# Shaping a minibinder for a YcfA family protein

An arginine flanked by two glycines is the most distinctive residue of this site, which spans strands, a loop and helical surface of a YcfA family protein. The target sequence may be one domain of that protein, and the binder is a helical minibinder of 93 residues.

Target: MNDYAPLIRRLLKEAGCVLVRQGRGDHEIWQSPITGLRITVDGKIKSRHTANAVLKRAGIRTKV

Starting binder: QSLIEIARNFLSDVVKNVKKDIKNGKSAKDAIDKGWGKMETFSQLNMPADIAQNFIDAEEPAYKKAGKLSADENIDEMESIFSKMIKDYKAQQ

Predicted complex (target, then binder):
Amino acid sequence: MNDYAPLIRRLLKEAGCVLVRQGRGDHEIWQSPITGLRITVDGKIKSRHTANAVLKRAGIRTKV
Amino acid sequence: QSLIEIARNFLSDVVKNVKKDIKNGKSAKDAIDKGWGKMETFSQLNMPADIAQNFIDAEEPAYKKAGKLSADENIDEMESIFSKMIKDYKAQQ
Repeated sequence: MNDYAPLIRRLLKEAGCVLVRQGRGDHEIWQSPITGLRITVDGKIKSRHTANAVLKRAGIRTKV
Repeated sequence: QSLIEIARNFLSDVVKNVKKDIKNGKSAKDAIDKGWGKMETFSQLNMPADIAQNFIDAEEPAYKKAGKLSADENIDEMESIFSKMIKDYKAQQ
């Protein structure tokens, strides 16, 4: 079963986003220097729509 | 169906599932954390950026006091904060 979370974390890191804190359970809170927004990354991301929404919130133009 | 109605139904489902998980033997902390995670994803996916940011920022004080609260109190806090997000979105419409 496809999980976009590893790819999303890689793209966030490459764009300069930083992990702000480990979240509760299996999710993480990141911060984008591009948008200034905090970004929640679930431990698993199985929807392309959800994955692309994360990237858009981070200011990353790439779509998966 | 309006985003307000969708958000209210989502909140109801999250709370129901958290309570069900606890009843089925999952730790209250794990069940509530999963509920928060679903709410974070919902807000990020569906809400204007400023409203989603305010929700995520409100979550942090709730997380810090979670160890001092009962399971029921933590569920109430989670429900209250998400409800406020819905109210703020509604006020912008």

Every structure here is computed, and each verdict on binding is a prediction from the modelled interface, not a measurement. Each mutant is made from the running best and compared with it. The starting binder has no reliable placement on the target, so its contacts cannot be assigned.

## The binder's helical surface

Problem: What happens when D33L trades an acid for a hydrophobic side chain in the binder's helix 2?

Solution: The replacement is expected to reduce affinity. The mutant's placement is also uncertain, so contacts offer no explanation.

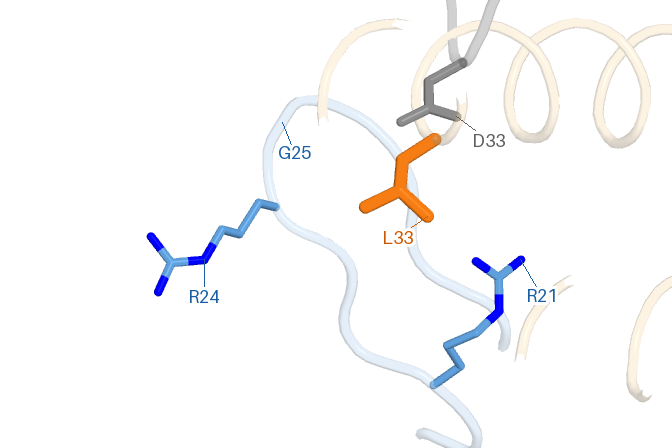
D33L near target Arg21, Arg24 and Gly25, with the old side chain gray, the new one orange and target residues blue. These views use one predicted model apiece and draw its polar contacts as dashes; only those that persist from model to model count as bonds in the text.

Problem: E59L and Y63L put leucines in place of an acid and an aromatic ring in helix 3. How does the pair fare?

Solution: It is a predicted loss. No dependable pose emerges, and the effects of the two replacements cannot be separated.

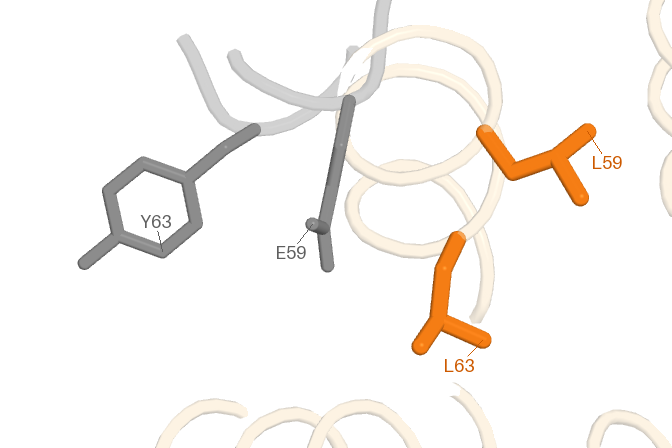
E59L and Y63L, with the old binder laid onto the new pose and no target residue close enough to draw.

Problem: What if G37H in helix 2 and A49E in helix 3 enlarge two small residues?

Solution: Together they are expected to hurt. With the docking still unresolved, the cause is unknown.

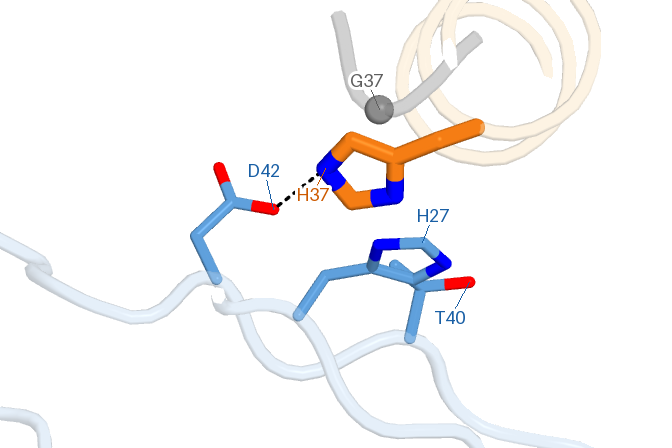
G37H with target His27, Thr40 and Asp42.

Problem: E60D shortens an acid in helix 3 by one carbon. Does the length matter?

Solution: Predicted affinity is about the same. Neither version settles on the target, and the starting binder remains the running best.

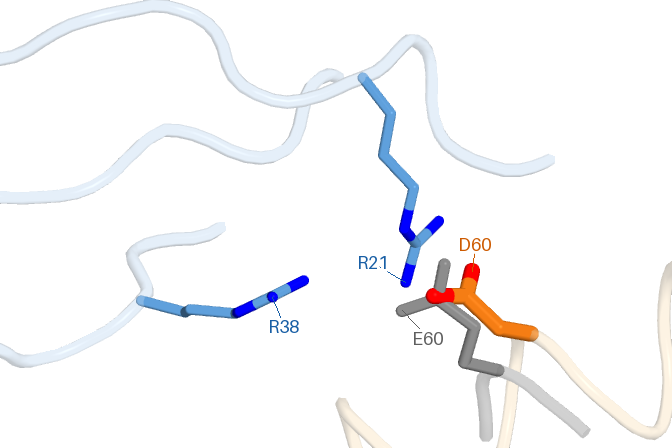
E60D with target Arg21 and Arg38.

Problem: K16E reverses a charge in helix 1. What follows, given the target's many arginines?

Solution: The reversal is expected to reduce affinity. The pose stays undefined, and added negative charge is evidently not enough here.

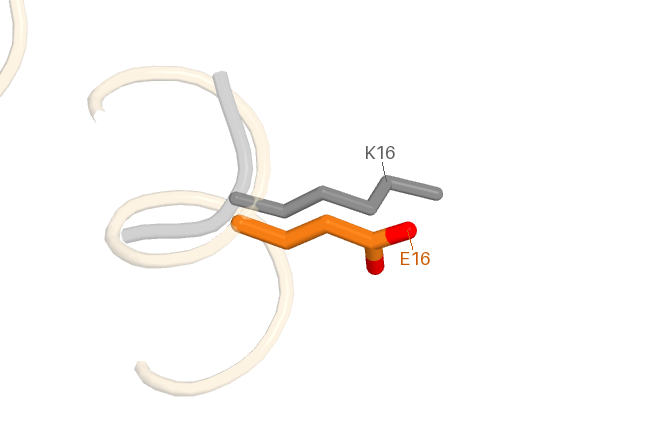
K16E, with no target residue close enough to draw.

## The target's strands and the binder's framework

Problem: E40Y exchanges an acid in helix 2, with no assignable contacts, for tyrosine. What is the effect?

Solution: This is a large predicted gain, and the mutant becomes the running best. The binder now has a defined pose, with Tyr40 lying against target Arg24, His27 and Thr40 and hydrogen bonding to the Arg24 backbone. A broad ring with a polar tip probably anchors it by supplying packing and a directional bond at once.

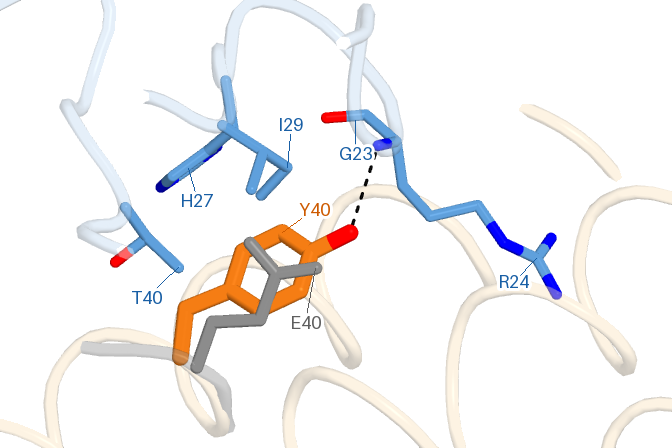
E40Y with target Gly23, Arg24, His27, Ile29 and Thr40.

Problem: Binder Ile56, in helix 3, rests on target Ile29, Arg38 and Thr40, and its backbone hydrogen bonds to Arg21. What does I56W do?

Solution: It is expected to hurt badly. Trp56 touches target Arg38, Ile39 and Thr40 but loses Ile29 and the Arg21 bond. Binder Asp33 and Gln53 also lose contacts, while the backbones of Gln44 and Met47 gain bonds to target Arg57. The bulky indole seems to shift the binder out of its seat.

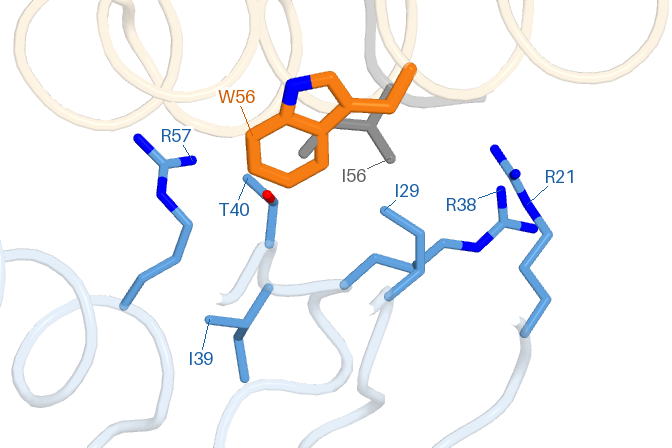
I56W with target Arg21, Ile29, Arg38, Ile39, Thr40 and Arg57.

Problem: Binder Glu77, in helix 4, has no consistent contact with the target. Does E77S make a difference?

Solution: The replacement is expected to enhance affinity and joins Tyr40 in the running best. Ser77 makes no lasting contact either, so the interface does not explain the result.

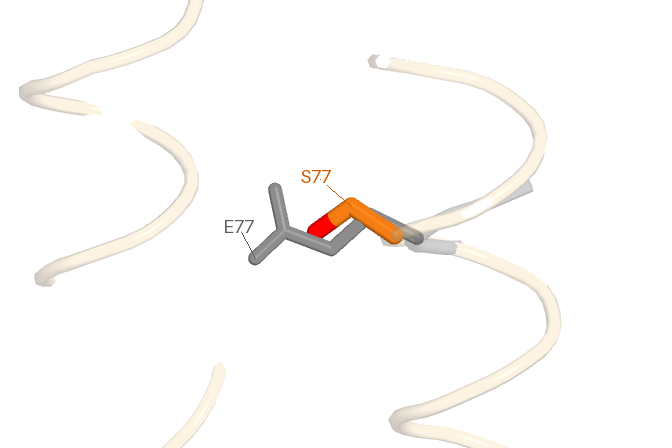
E77S, with no target residue close enough to draw.

## Around target Arg21, Arg24 and Thr40

Problem: In helix 2, binder Asp33 touches target Arg24 and Gly25 and forms a salt bridge with Arg24. Binder Gln44 lies against Thr40 and Arg57 and bonds to the Thr40 backbone. How do D33E and Q44T fare together?

Solution: The outcome is a predicted loss. Glu33 keeps the packing but drops the salt bridge. Thr44 touches target Ala53, hydrogen bonds to Thr40 and makes a backbone bond to Arg57. Binder Met47 and Ala49 also reach Arg57, while Tyr63 leaves Gly23. The rearranged contacts may fit less well, but neither replacement can be singled out.

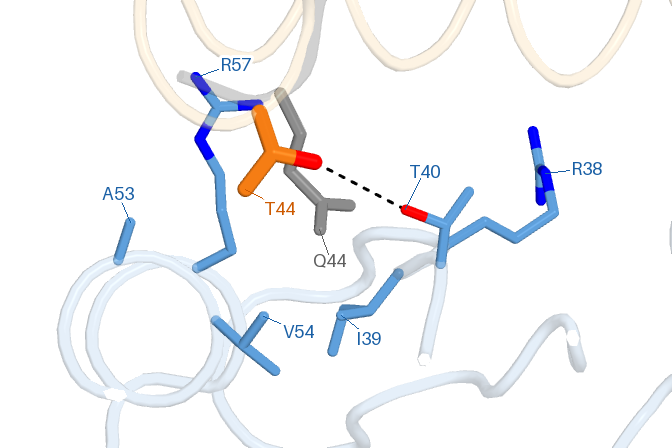
Q44T with target Arg38, Ile39, Thr40, Ala53, Val54 and Arg57.

Problem: Binder Glu60 now lies against target Arg21 and forms a salt bridge with it. What does E60D do in this setting?

Solution: This time it is expected to reduce affinity sharply. Asp60 keeps both contacts, and binder Thr41 gains a bond to target Asp42, but the Ile56 backbone loses its bond to Arg21. The shorter acid may draw Arg21 out of position, a cost that could go unnoticed while the binder lacked a defined pose.

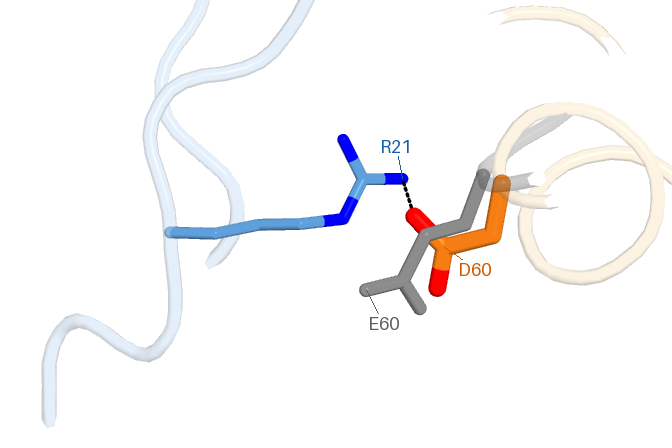
E60D with target Arg21.

Problem: Binder Tyr40 touches target Arg24, His27 and Thr40 and bonds to the Arg24 backbone. With Ser77 present, what happens when Y40E restores the original acid?

Solution: A large predicted loss results, and the pose becomes uncertain again. Glutamate's charge apparently cannot substitute for the tyrosine's packing and backbone bond.

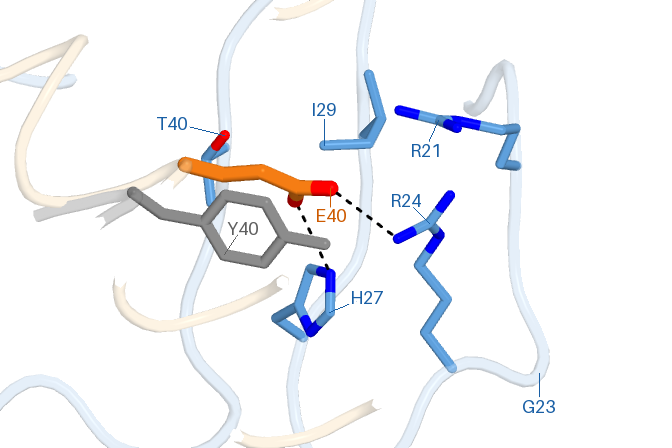
Y40E with target Arg21, Gly23, Arg24, His27, Ile29 and Thr40.

Problem: Binder Trp36, in helix 2, lies against target Arg24. How does W36E, which offers the arginine an opposite charge, compare?

Solution: It is expected to hurt greatly. Glu36 still touches Arg24 but forms no salt bridge, and binder Tyr40 loses both its packing and its bond to that arginine. New hydrogen bonds from binder Asp33, Thr41 and Asn74 do not compensate. The indole probably holds Arg24 where the tyrosine can engage it.

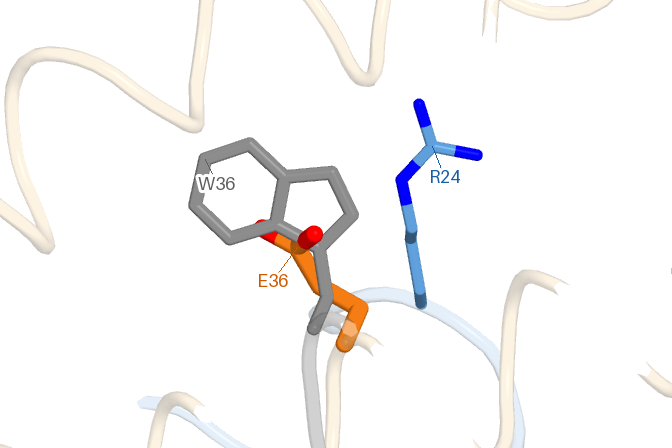
W36E with target Arg24.

## From the target's helix to its strands

Problem: Binder Gln44 touches target Thr40 and Arg57 and bonds to the Thr40 backbone, while Ala66, in helix 3, only grazes Arg24. What do Q44L and A66Q do together?

Solution: The pair is expected to enhance affinity greatly, and both enter the running best. Leu44 nestles against target Ala53, Val54 and Arg57, with a backbone bond to Arg57, and Gln66 hydrogen bonds to Arg24. Binder Asp33 trades its salt bridge for a bond to the Gly25 backbone. Met47 and Ala49 reach Arg57, as they also do in the D33E and Q44T mutant. Leucine plausibly suits the nonpolar helical patch, and glutamine supplies reach that alanine lacks, but neither is tested alone.

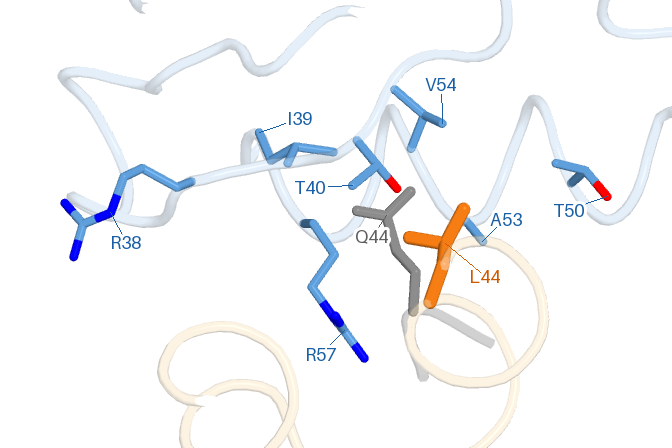
Q44L with target Arg38, Ile39, Thr40, Thr50, Ala53, Val54 and Arg57.

Problem: Binder Asp57, in helix 3, forms a salt bridge with target Arg38. What comes of D57G?

Solution: The predicted loss is large, and the binder no longer docks reliably. Glycine removes the charge pair and tends to loosen helices, and either effect could be responsible.

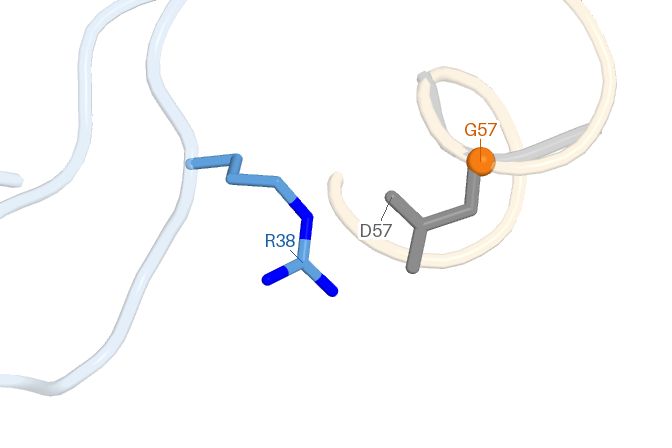
D57G with target Arg38, the mutant laid onto the earlier design's pose.

Problem: Binder Trp36 and Tyr40 both lean on target Arg24, and Tyr40 also bonds to its backbone and touches His27 and Thr40. What happens with W36Q and Y40H?

Solution: This mutant is expected to reduce affinity steeply. Gln36 merely brushes Arg24, and His40 only touches and hydrogen bonds to Thr40. Binder Ile56 and Tyr63 lose some packing, though Thr41 gains a bond to target Asp42. The smaller side chains likely leave Arg24 poorly supported.

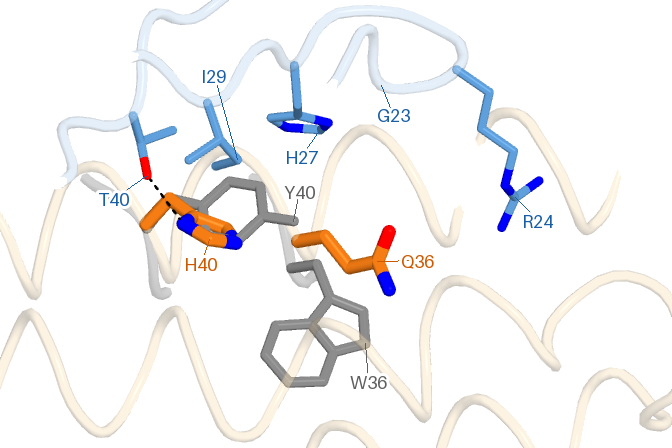
W36Q and Y40H with target Gly23, Arg24, His27, Ile29 and Thr40.

Problem: What does Y40H do alone, with Trp36 kept and only the tyrosine's contacts to target Arg24, His27 and Thr40 directly at stake?

Solution: It too is expected to hurt severely, and no trustworthy pose remains. Histidine is aromatic, but probably too short to reproduce tyrosine's packing and backbone bond.

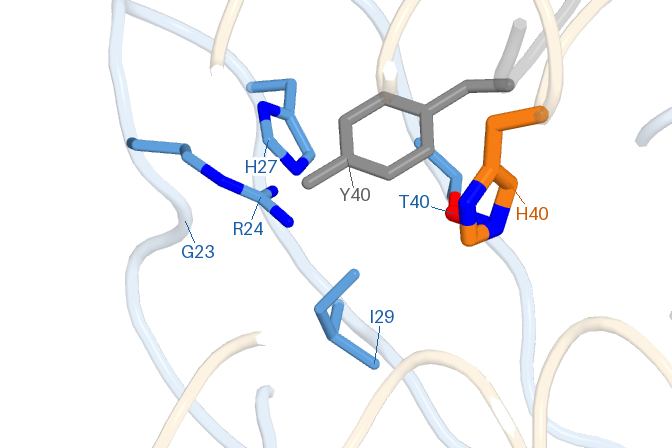
Y40H with target Gly23, Arg24, His27, Ile29 and Thr40.

## What the target wants

The overall best carries E40Y, Q44L, A66Q and E77S. It has a confidently modelled interface and a large predicted gain over the starting binder.

Final binder: QSLIEIARNFLSDVVKNVKKDIKNGKSAKDAIDKGWGKMYTFSLLNMPADIAQNFIDAEEPAYKKQGKLSADENIDSMESIFSKMIKDYKAQQ

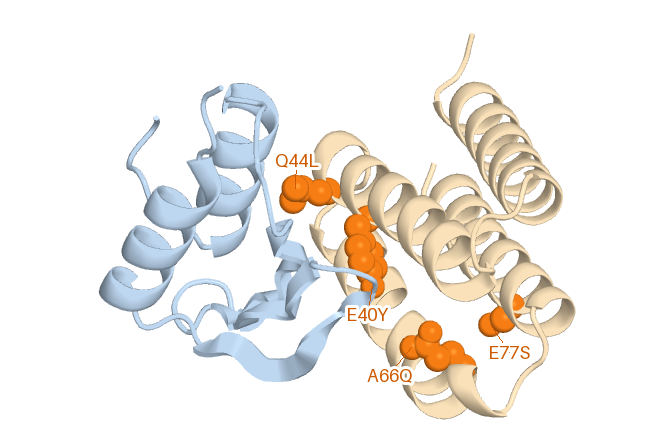
The whole final complex, with the target pale blue, the binder pale orange and the side chains that differ from the start as orange spheres.

The predictions favor surrounding target Arg24 with large aromatic side chains. Binder Tyr40 supplies a ring and a bond to the target's backbone, and Trp36 packs against the same arginine. Binder Tyr63, Asp33 and Gln66 complete that patch.

Along the strands, the models favor a compact hydrophobic residue at binder position 56 and acids of suitable length: Glu60 for target Arg21 and Asp57 for target Arg38. Binder Glu59 also bridges target Arg21 and Arg24. On the target's helix, binder Leu44 covers Ala53 and Val54, although its predicted benefit is seen only alongside Gln66. Binder Ser77 is favored for reasons the contacts do not reveal.

The predictions argue against glutamate or histidine at binder position 40, tryptophan at 56, glycine at 57 and aspartate at 60. They also warn against treating every arginine as a call for more acid, since at positions 36 and 40 aromatic surface is expected to serve far better than negative charge.